A binder for this site on the RelE toxin of Pseudidiomarina woesei, part of a RelE/RelB toxin-antitoxin system, has to satisfy two kinds of chemistry at once. Leucine, isoleucine and aromatic side chains from helices and strands form a nonpolar surface, while lysine, arginine and glutamate lie close by. Covering the first can pay through the release of water, but covering a charge is costly unless it is given a partner.

Target sequence: MTFVETSLFTRQMNECSTDDELRMLQIELIANPEKGAVIPGAGGLRKVRMGIGNSGKSGGARVINYFAQPEYIYLLFVYLKSKKINLSAKEKSILTTLVAQLKGDMK

Starting design, a nanobody of 116 residues: EVQLVESGGGQVETGGSLRLSCQASGSILDIFFVAWFRQRPGKEREFVATIIIYFGITTYGSSVKGRFTISRDNAKSTVYLQMNSLKPEDTAVYYCYAWEVPDSSWGQGTQVTVSS

Modelled complex:
Amino acid sequence: MTFVETSLFTRQMNECSTDDELRMLQIELIANPEKGAVIPGAGGLRKVRMGIGNSGKSGGARVINYFAQPEYIYLLFVYLKSKKINLSAKEKSILTTLVAQLKGDMK
Amino acid sequence: EVQLVESGGGQVETGGSLRLSCQASGSILDIFFVAWFRQRPGKEREFVATIIIYFGITTYGSSVKGRFTISRDNAKSTVYLQMNSLKPEDTAVYYCYAWEVPDSSWGQGTQVTVSS
């Protein structure tokens, strides 16, 4: 299993979480690459919960990822639960085009 | 929150070319995608083109594909829209849009007028 982090994901994770929290996310995704809810209308992207700090109370963060079968997981971005959680139609449409390109570029 | 400033609009004859610029405050690498939208007279804003910054992946609206090219210069924190073979129906206010997950920002817009 290969994880590909966008530069945005890396910065956001550095701001909101620890190396241990990222490692736990990676372990979880290695065990179950299809973990989390599929985001409707976003081409197959998934939303996975990640605990951060006092996560039991806050609900932690949401990691948006794409499982490019069989061996790649793209870690695209992460946001706190306290932020707005609904992706707009514009954002979903553009994310769908990303997924289509990632599928087309795989060998 | 990123600030976006568009420039490069103006008046041009049918078949002409213009290049729009969208300069972002701070590093463009902190933006997930930049897109251009336009609002033609009496219409809603419509998608023109987008670039997903990390991947360099570009996508175009059907009415502009083959005529417009979106690109970026990371050192200048700037995204460009090269508009070729312009038509009167391309007359619109063009807006830059940046998505800094989860927040979004719009530029002020720049007018493009294509005369017949």
């Amino acid at each position: 299993m290969t994880f590909v982090e966008t530069s945005l994901f890396t910065r956001q994770m550095n701001e909101c979480s620890t190396d241990d929290e990222l490692r736990m996310l990676q372990i979880e995704l290695i065990a179950n690459p299809e973990k989390g809810a599929v985001i409707p209308g976003a081409g197959g992207l998934r939303k996975v919960r990640m605990g951060i700090g006092n996560s039991g109370k806050s609900g932690g963060a949401r990691v948006i990822n794409y499982f490019a079968q069989p061996e790649y997981i793209y870690l695209l971005f992460v946001y706190l639960k306290s932020k707005k959680i609904n992706l707009s139609a514009k954002e979903k449409s553009i994310l769908t085009t990303l997924v289509a390109q990632l599928k087309g570029d795989m060998k | 929150e990123v600030q976006l400033v568009e420039s490069g609009g103006g008046q041009v004859e049918t078949g002409g070319s213009l290049r729009l610029s969208c300069q972002a405050s701070g590093s463009i690498l902190d933006i997930f995608f930049v897109a251009w939208f336009r609002q033609r007279p009496g219409k809603e804003r419509e998608f023109v083109a987008t670039i997903i910054i990390y991947f360099g992946i570009t996508t175009y609206g059907s009415s502009v594909k083959g005529r417009f090219t979106i690109s970026r210069d990371n050192a200048k924190s700037t995204v460009y829209l090269q508009m070729n073979s312009l038509k009167p129906e391309d007359t619109a206010v063009y807006y830059c849009y940046a998505w800094e997950v989860p927040d979004s920002s719009w530029g002020q817009g720049t007018q493009v007028t294509v005369s017949s």

Residues are numbered sequentially along each chain, not by an antibody scheme. All structures were computed, and each substitution's effect was deduced from the modelled interface rather than measured. In each round, a script altered the best design so far, called the working design.

## Round 1: D30→E

The predicted effect of D30→E on binding was null. In the binder's first recognition loop, CDR1, D30 lay against the target's R11 and formed a salt bridge with it. Glutamate, which carries the same charge on a longer arm, preserved both interactions and added none. D30 was retained.

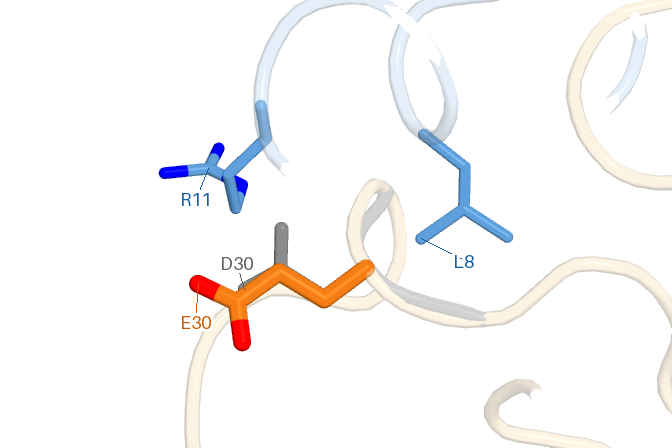
D30→E beside target L8 and R11, with the old side chain in gray, the new one in orange and the target's residues in blue. Only one of the repeated predictions is pictured each time, with dashes for its possible hydrogen bonds; the text goes by what most predictions agree on, which may be fewer bonds.

## Round 2: F55→V

The F55→V variant was modelled as a worse binder than the working design. From CDR2, the F55 ring spanned target T6, Y74, L76, L98 and L102, whereas valine reached only L98. The binder's Y54 also lost its hydrogen bond to the backbone of target E5. Valine was probably too short to fill this largely nonpolar patch, and F55 stayed.

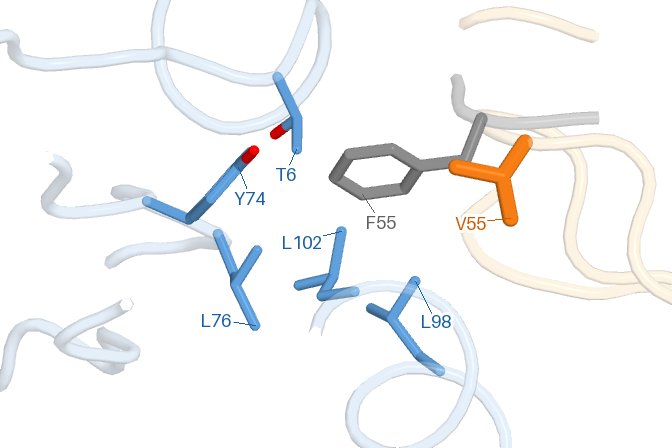
F55→V among target T6, Y74, L76, L98 and L102.

## Round 3: D30→E and T50→W

Together, D30→E and T50→W kept predicted affinity at the level of the working design. Glutamate again paired with target R11. In CDR2, tryptophan maintained threonine's contact with target I94 and extended to T97, while the binder's F32 lost touch with target L76. The added bulk seemed to be accommodated without profit, and neither substitution was kept.

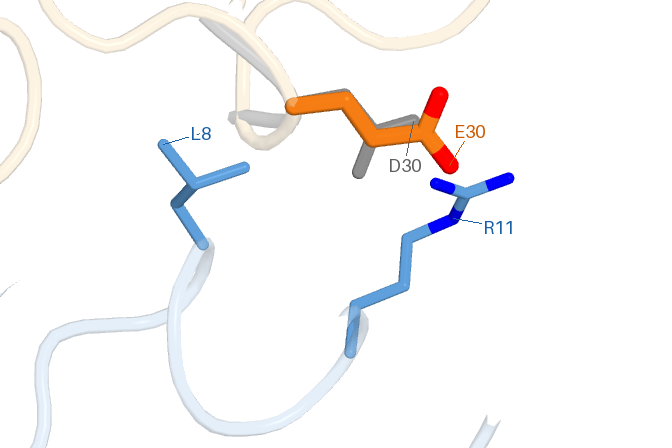
D30→E, one of the paired substitutions, with target L8 and R11.

## Round 4: D30→N

For D30→N, the computed effect on binding was neutral. Asparagine replaced the salt bridge to target R11 with a hydrogen bond and still rested against that side chain. A formal negative charge therefore appeared dispensable here. The working design was unchanged.

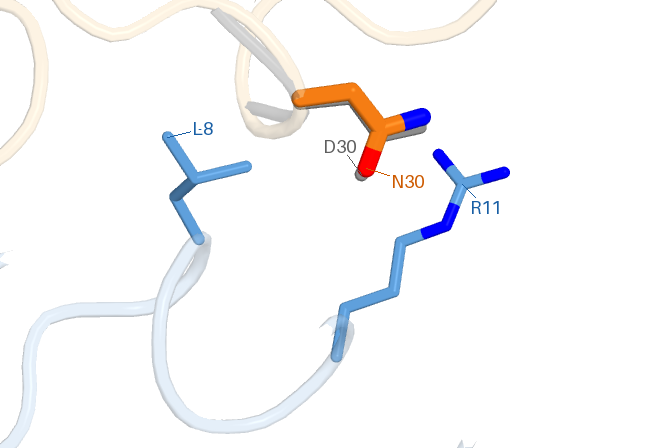
D30→N next to target L8 and R11.

## Round 5: L29→P and Y54→P

The variant carrying L29→P and Y54→P looked, in prediction, like a better binder than the working design. The backbone hydrogen bond from CDR1 position 29 moved from target S7 to R11. In CDR2, P54 still touched target T6 but gave up tyrosine's contact with S7 and hydrogen bond to E5. With further contacts lost elsewhere, the interface does not explain the gain. Proline restricts the backbone and may have steadied the loops, though neither substitution was tested alone. Both were carried forward.

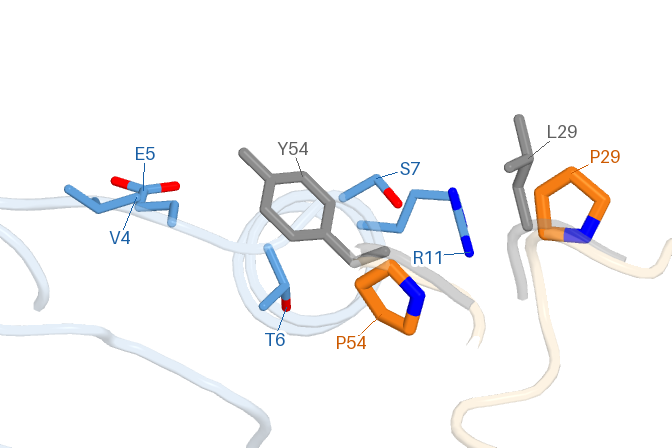
L29→P and Y54→P with target E5, T6, S7 and R11.

## Round 6: P29→T and Y97→Q

Against the new working design, P29→T with Y97→Q left expected affinity at baseline. Threonine lost the backbone hydrogen bond to target R11 and only grazed S7 and L8. In CDR3, Y97 had leaned on target K90, whereas glutamine found no lasting partner. New contacts, from binder D30 to target R11 and from binder V101 to target Y79, may have compensated. The pair was set aside.

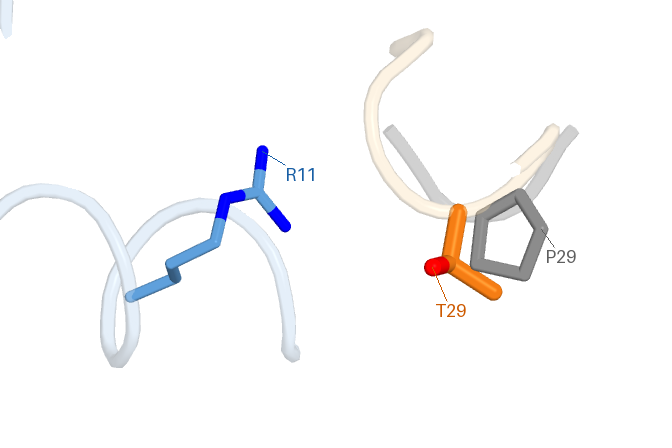
P29→T near target R11.

## Round 7: Y97→K

The predicted effect of Y97→K on binding was strongly unfavorable. The variant could not be placed reliably on the target, so its contacts are unknown. Because the tyrosine had lain against target K90, repulsion between two lysines is a plausible cause, consistent with the tolerance of neutral glutamine in the previous pair. Y97 remained.

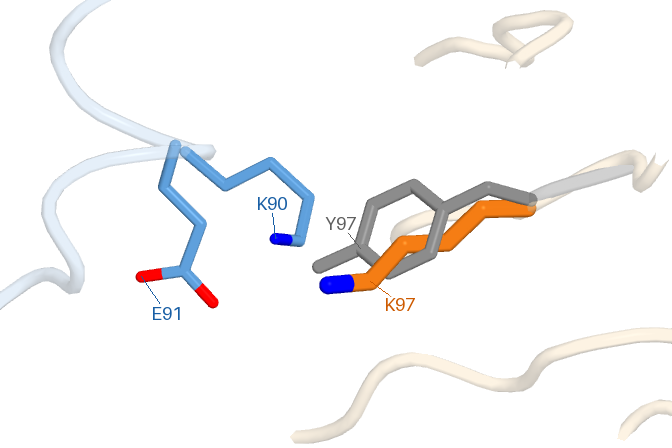
Y97→K laid onto the earlier design's pose, beside target K90 and E91.

## Round 8: F33→Y

The F33→Y variant was computed to bind less well than the working design. In CDR1, phenylalanine touched target E91 and I94, but tyrosine kept only I94, and the binder's T50 and T59 lost their contacts with the same helix. The added hydroxyl, which needs both room and a polar partner, may have shifted the fit along that helix. F33 was kept.

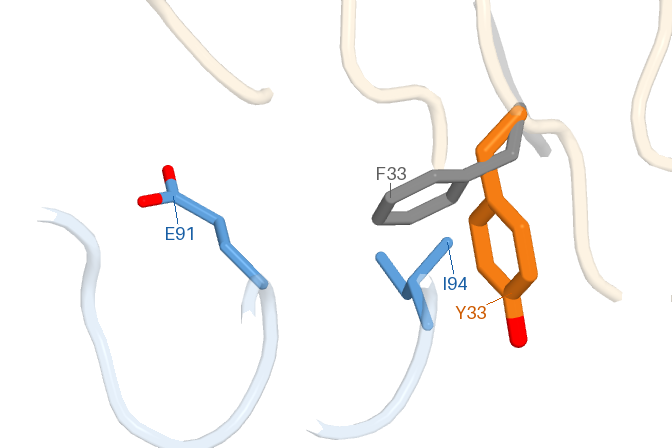
F33→Y against target E91 and I94.

## Round 9: F55→L

Relative to the working design, F55→L held predicted affinity about level. Leucine retained target T6 and L98 but fell short of Y74, L76 and L102. Since valine had fared worse, the position seemed to need a nonpolar side chain of sufficient reach, though not necessarily a ring. Leucine was not adopted.

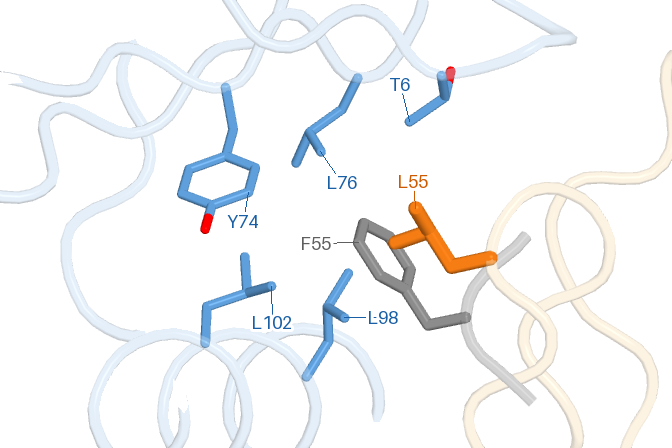
F55→L with target T6, Y74, L76, L98 and L102.

## Round 10: D30→N

Applied to the design with the two new prolines, D30→N had no appreciable computed effect on binding. This time asparagine gave up the salt bridge to target R11 without a replacement hydrogen bond and settled against L8. The result again suggested that the ion pair contributed little, as is common where water competes for the charges. D30 stayed.

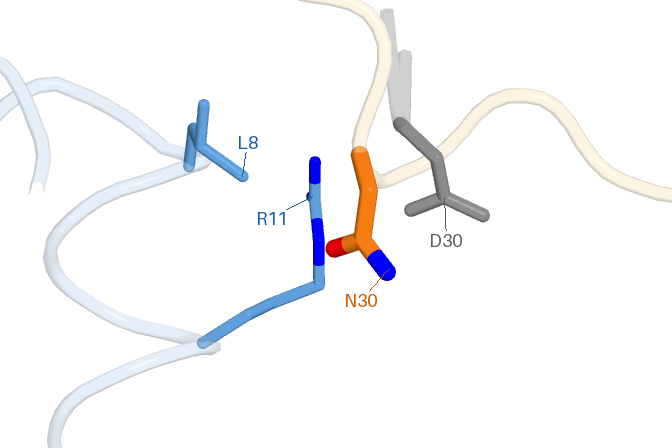
D30→N shown with target L8 and R11.

## Round 11: W99→R

The W99→R variant was predicted to be a far worse binder than the working design. In CDR3, tryptophan had lain among target F77, L87, E91 and L95 and formed a hydrogen bond to E91. The arginine variant yielded no dependable bound structure. Although arginine could in principle pair with E91, placing a charge among those nonpolar neighbors probably cost more. It was discarded.

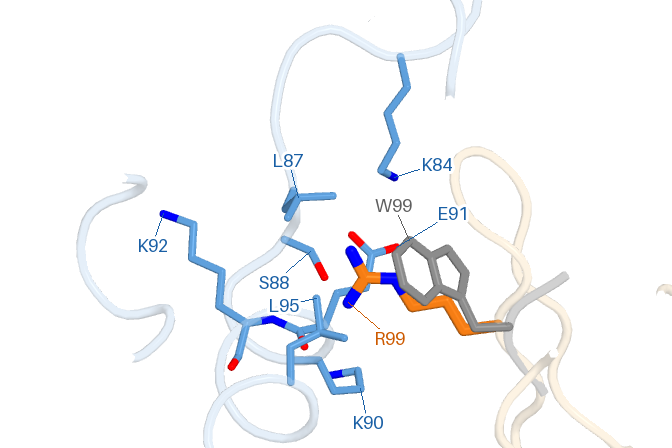
W99→R superimposed on the earlier design's pose, near target L87, K90, E91 and L95.

## Round 12: F55→V and T59→Y

Compared with the working design, F55→V plus T59→Y sharply lowered predicted affinity. Valine merely brushed target T6 and L98, leaving the rest of the phenylalanine's patch uncovered, while tyrosine at CDR2 position 59 touched target T97 as threonine had. Valine's earlier showing made it a likely contributor, but the share due to tyrosine could not be separated. Neither was kept.

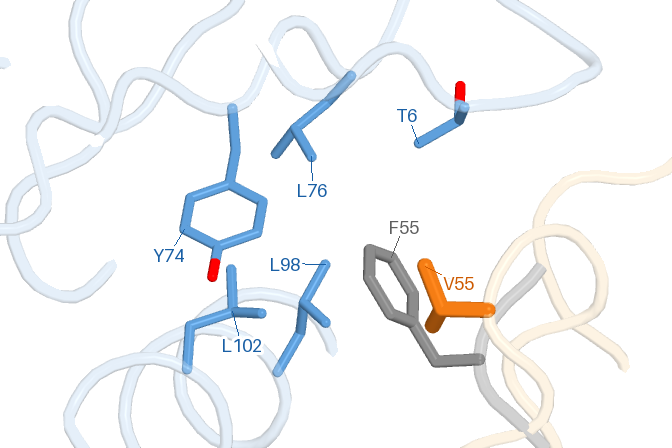
F55→V facing target T6, Y74, L76, L98 and L102.

## Round 13: F32→L

The modelled effect of F32→L on binding was highly unfavorable. From CDR1, F32 reached target L8, L76, F77, L95 and L98, bridging a strand and two helices. Leucine held only L8 and F77. Nonpolar character alone was apparently insufficient in a pocket that suited the ring's size and shape, and F32 was retained.

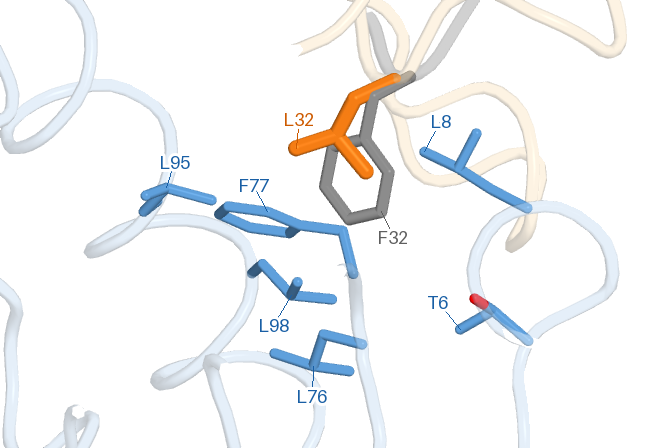
F32→L amid target L8, L76, F77, L95 and L98.

## Round 14: F55→D

In prediction, the F55→D variant looked like a much weaker binder than the working design. Aspartate touched target T6 and formed a hydrogen bond to the backbone of S7, but abandoned Y74, L76, L98 and L102. The polar bond presumably could not repay the lost packing and the cost of a carboxylate beside leucines. F55 remained.

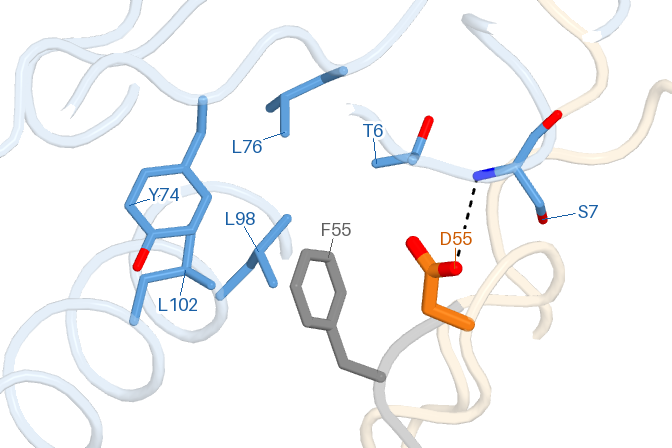
F55→D with target T6, S7, Y74, L76, L98 and L102.

## Round 15: W99→F

With the working design as the baseline, W99→F greatly raised predicted affinity. Phenylalanine kept contact with target F77 and E91 but relinquished L87, L95 and the hydrogen bond to E91. Other binder residues stepped in: F33 reached target L95, A35 met target I94, and S104 formed a hydrogen bond to target E91. The smaller ring may have let the surrounding surface seat more closely on the helix. The substitution joined the working design.

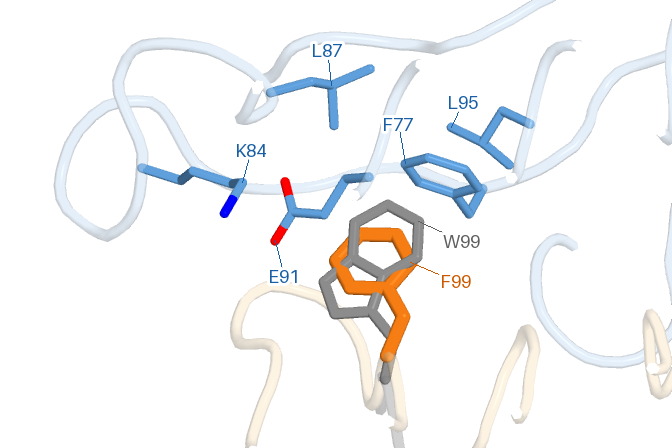
W99→F among target F77, K84, L87, E91 and L95.

## Round 16: Y97→W and P102→R

The joint effect of Y97→W and P102→R on binding was computed to be severely unfavorable. In CDR3, Y97 had rested on target K90, while P102 lay against target K83 and K84 and made a backbone hydrogen bond to the latter. No trustworthy arrangement emerged for the variant. Arginine may have been repelled by the lysines, or tryptophan may have been too bulky. Both were dropped.

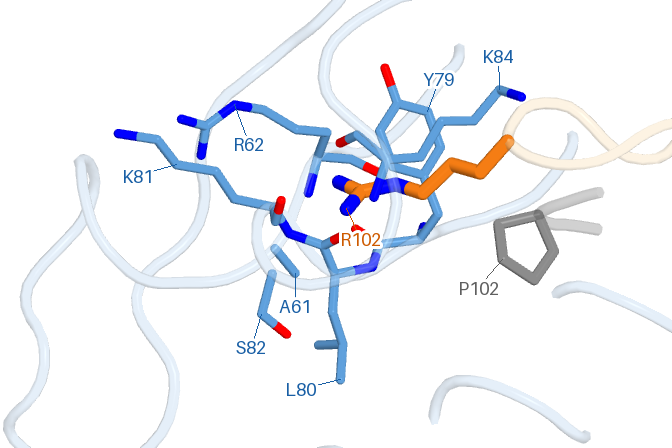
P102→R laid onto the earlier design's pose, near target Y79, K81, S82 and K84.

## Round 17: P29→L and V34→T

The variant with P29→L and V34→T was modelled as neither a better nor a worse binder than the working design. Leucine preserved the backbone hydrogen bond to target R11, and CDR1 position 34 made no persistent target contact with either side chain. Proline at 29 thus seemed inessential at this stage, although this did not establish which substitution had mattered in round 5. The working design stood.

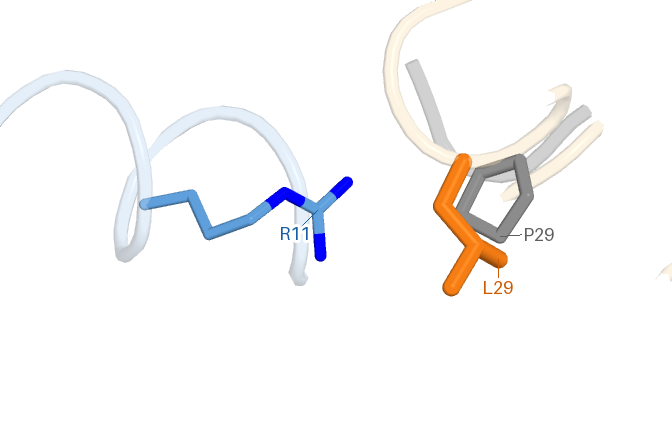
P29→L beside target R11.

## Round 18: V101→F

Set against the working design, V101→F lowered expected affinity steeply. In CDR3, valine touched only target F77, and phenylalanine added Y79, I85 and L87. However, the binder's F33, A35 and Y97 lost their respective contacts with target L95, I94 and K90. The larger side chain may have levered the binder away from that helix, undoing part of the fit gained in round 15. V101 was kept.

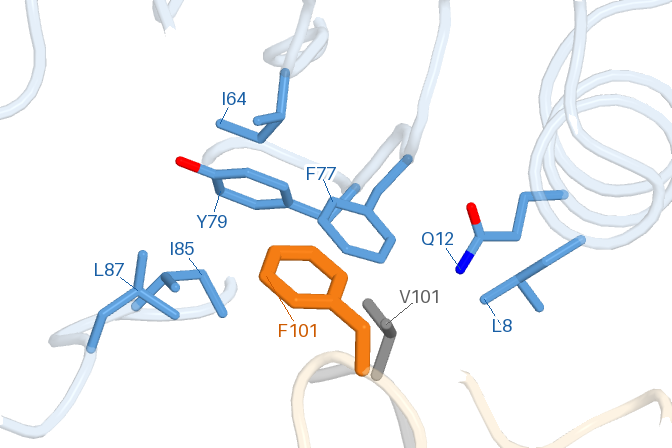
V101→F with target F77, Y79, I85 and L87.

## Round 19: F32→I and P102→R

The predicted effect of combining F32→I with P102→R was strongly unfavorable, and the variant's position on the target was too uncertain to assign contacts. Isoleucine may have underfilled the pocket between target L8, F77 and L98, as leucine appeared to, and arginine may have been unwelcome near target K83 and K84. Neither was tested alone, and neither was carried forward.

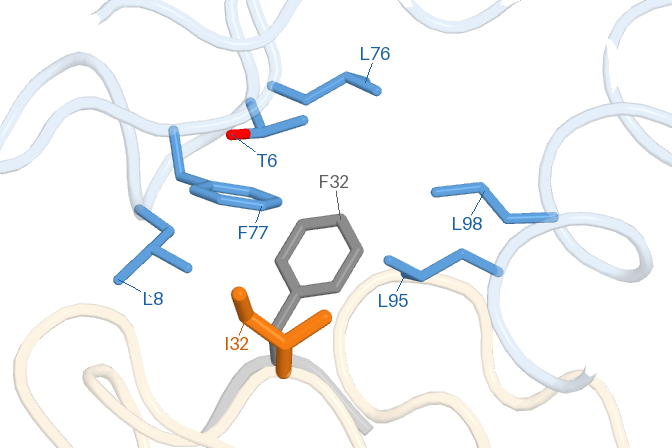
F32→I superimposed on the earlier design's pose, among target L8, L76, F77, L95 and L98.

## The resulting design

The best design overall was that of round 15, carrying L29→P, Y54→P and W99→F. It was predicted to bind far better than the starting nanobody, and its interface was modelled with confidence.

Final sequence: EVQLVESGGGQVETGGSLRLSCQASGSIPDIFFVAWFRQRPGKEREFVATIIIPFGITTYGSSVKGRFTISRDNAKSTVYLQMNSLKPEDTAVYYCYAFEVPDSSWGQGTQVTVSS

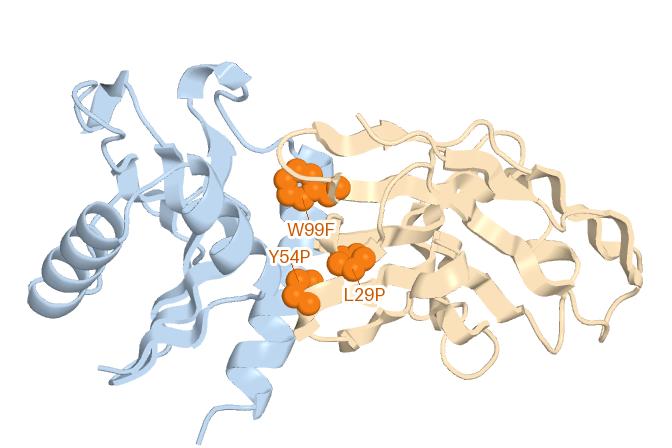
The whole final complex, with the target in pale blue, the binder in pale orange and the side chains that differ from the start as orange spheres.

The predictions favor a binder built around a closely fitted nonpolar core. Binder position 32 is best served by phenylalanine, which reaches from the target's strand at L76 and F77 to its helix at L95 and L98. Position 55 needs a large nonpolar side chain near target T6 and L98, with phenylalanine or leucine preferred to valine or aspartate. Phenylalanine is favored over tyrosine at binder position 33 and over tryptophan at 99, and valine over phenylalanine at 101. At these last two positions the larger residue touched more of the target yet was predicted to bind less well, so the fit of the whole surface appears to outweigh the reach of one side chain.

The predictions are more permissive at binder positions 29, 30 and 50, and the salt bridge to target R11 appears optional. They favor the prolines introduced together at 29 and 54, although the first proved replaceable. They argue against charge at binder positions 55 and 99, against lysine at 97 opposite target K90 and, less certainly because it was never tested alone, against arginine at 102 beside target K83 and K84.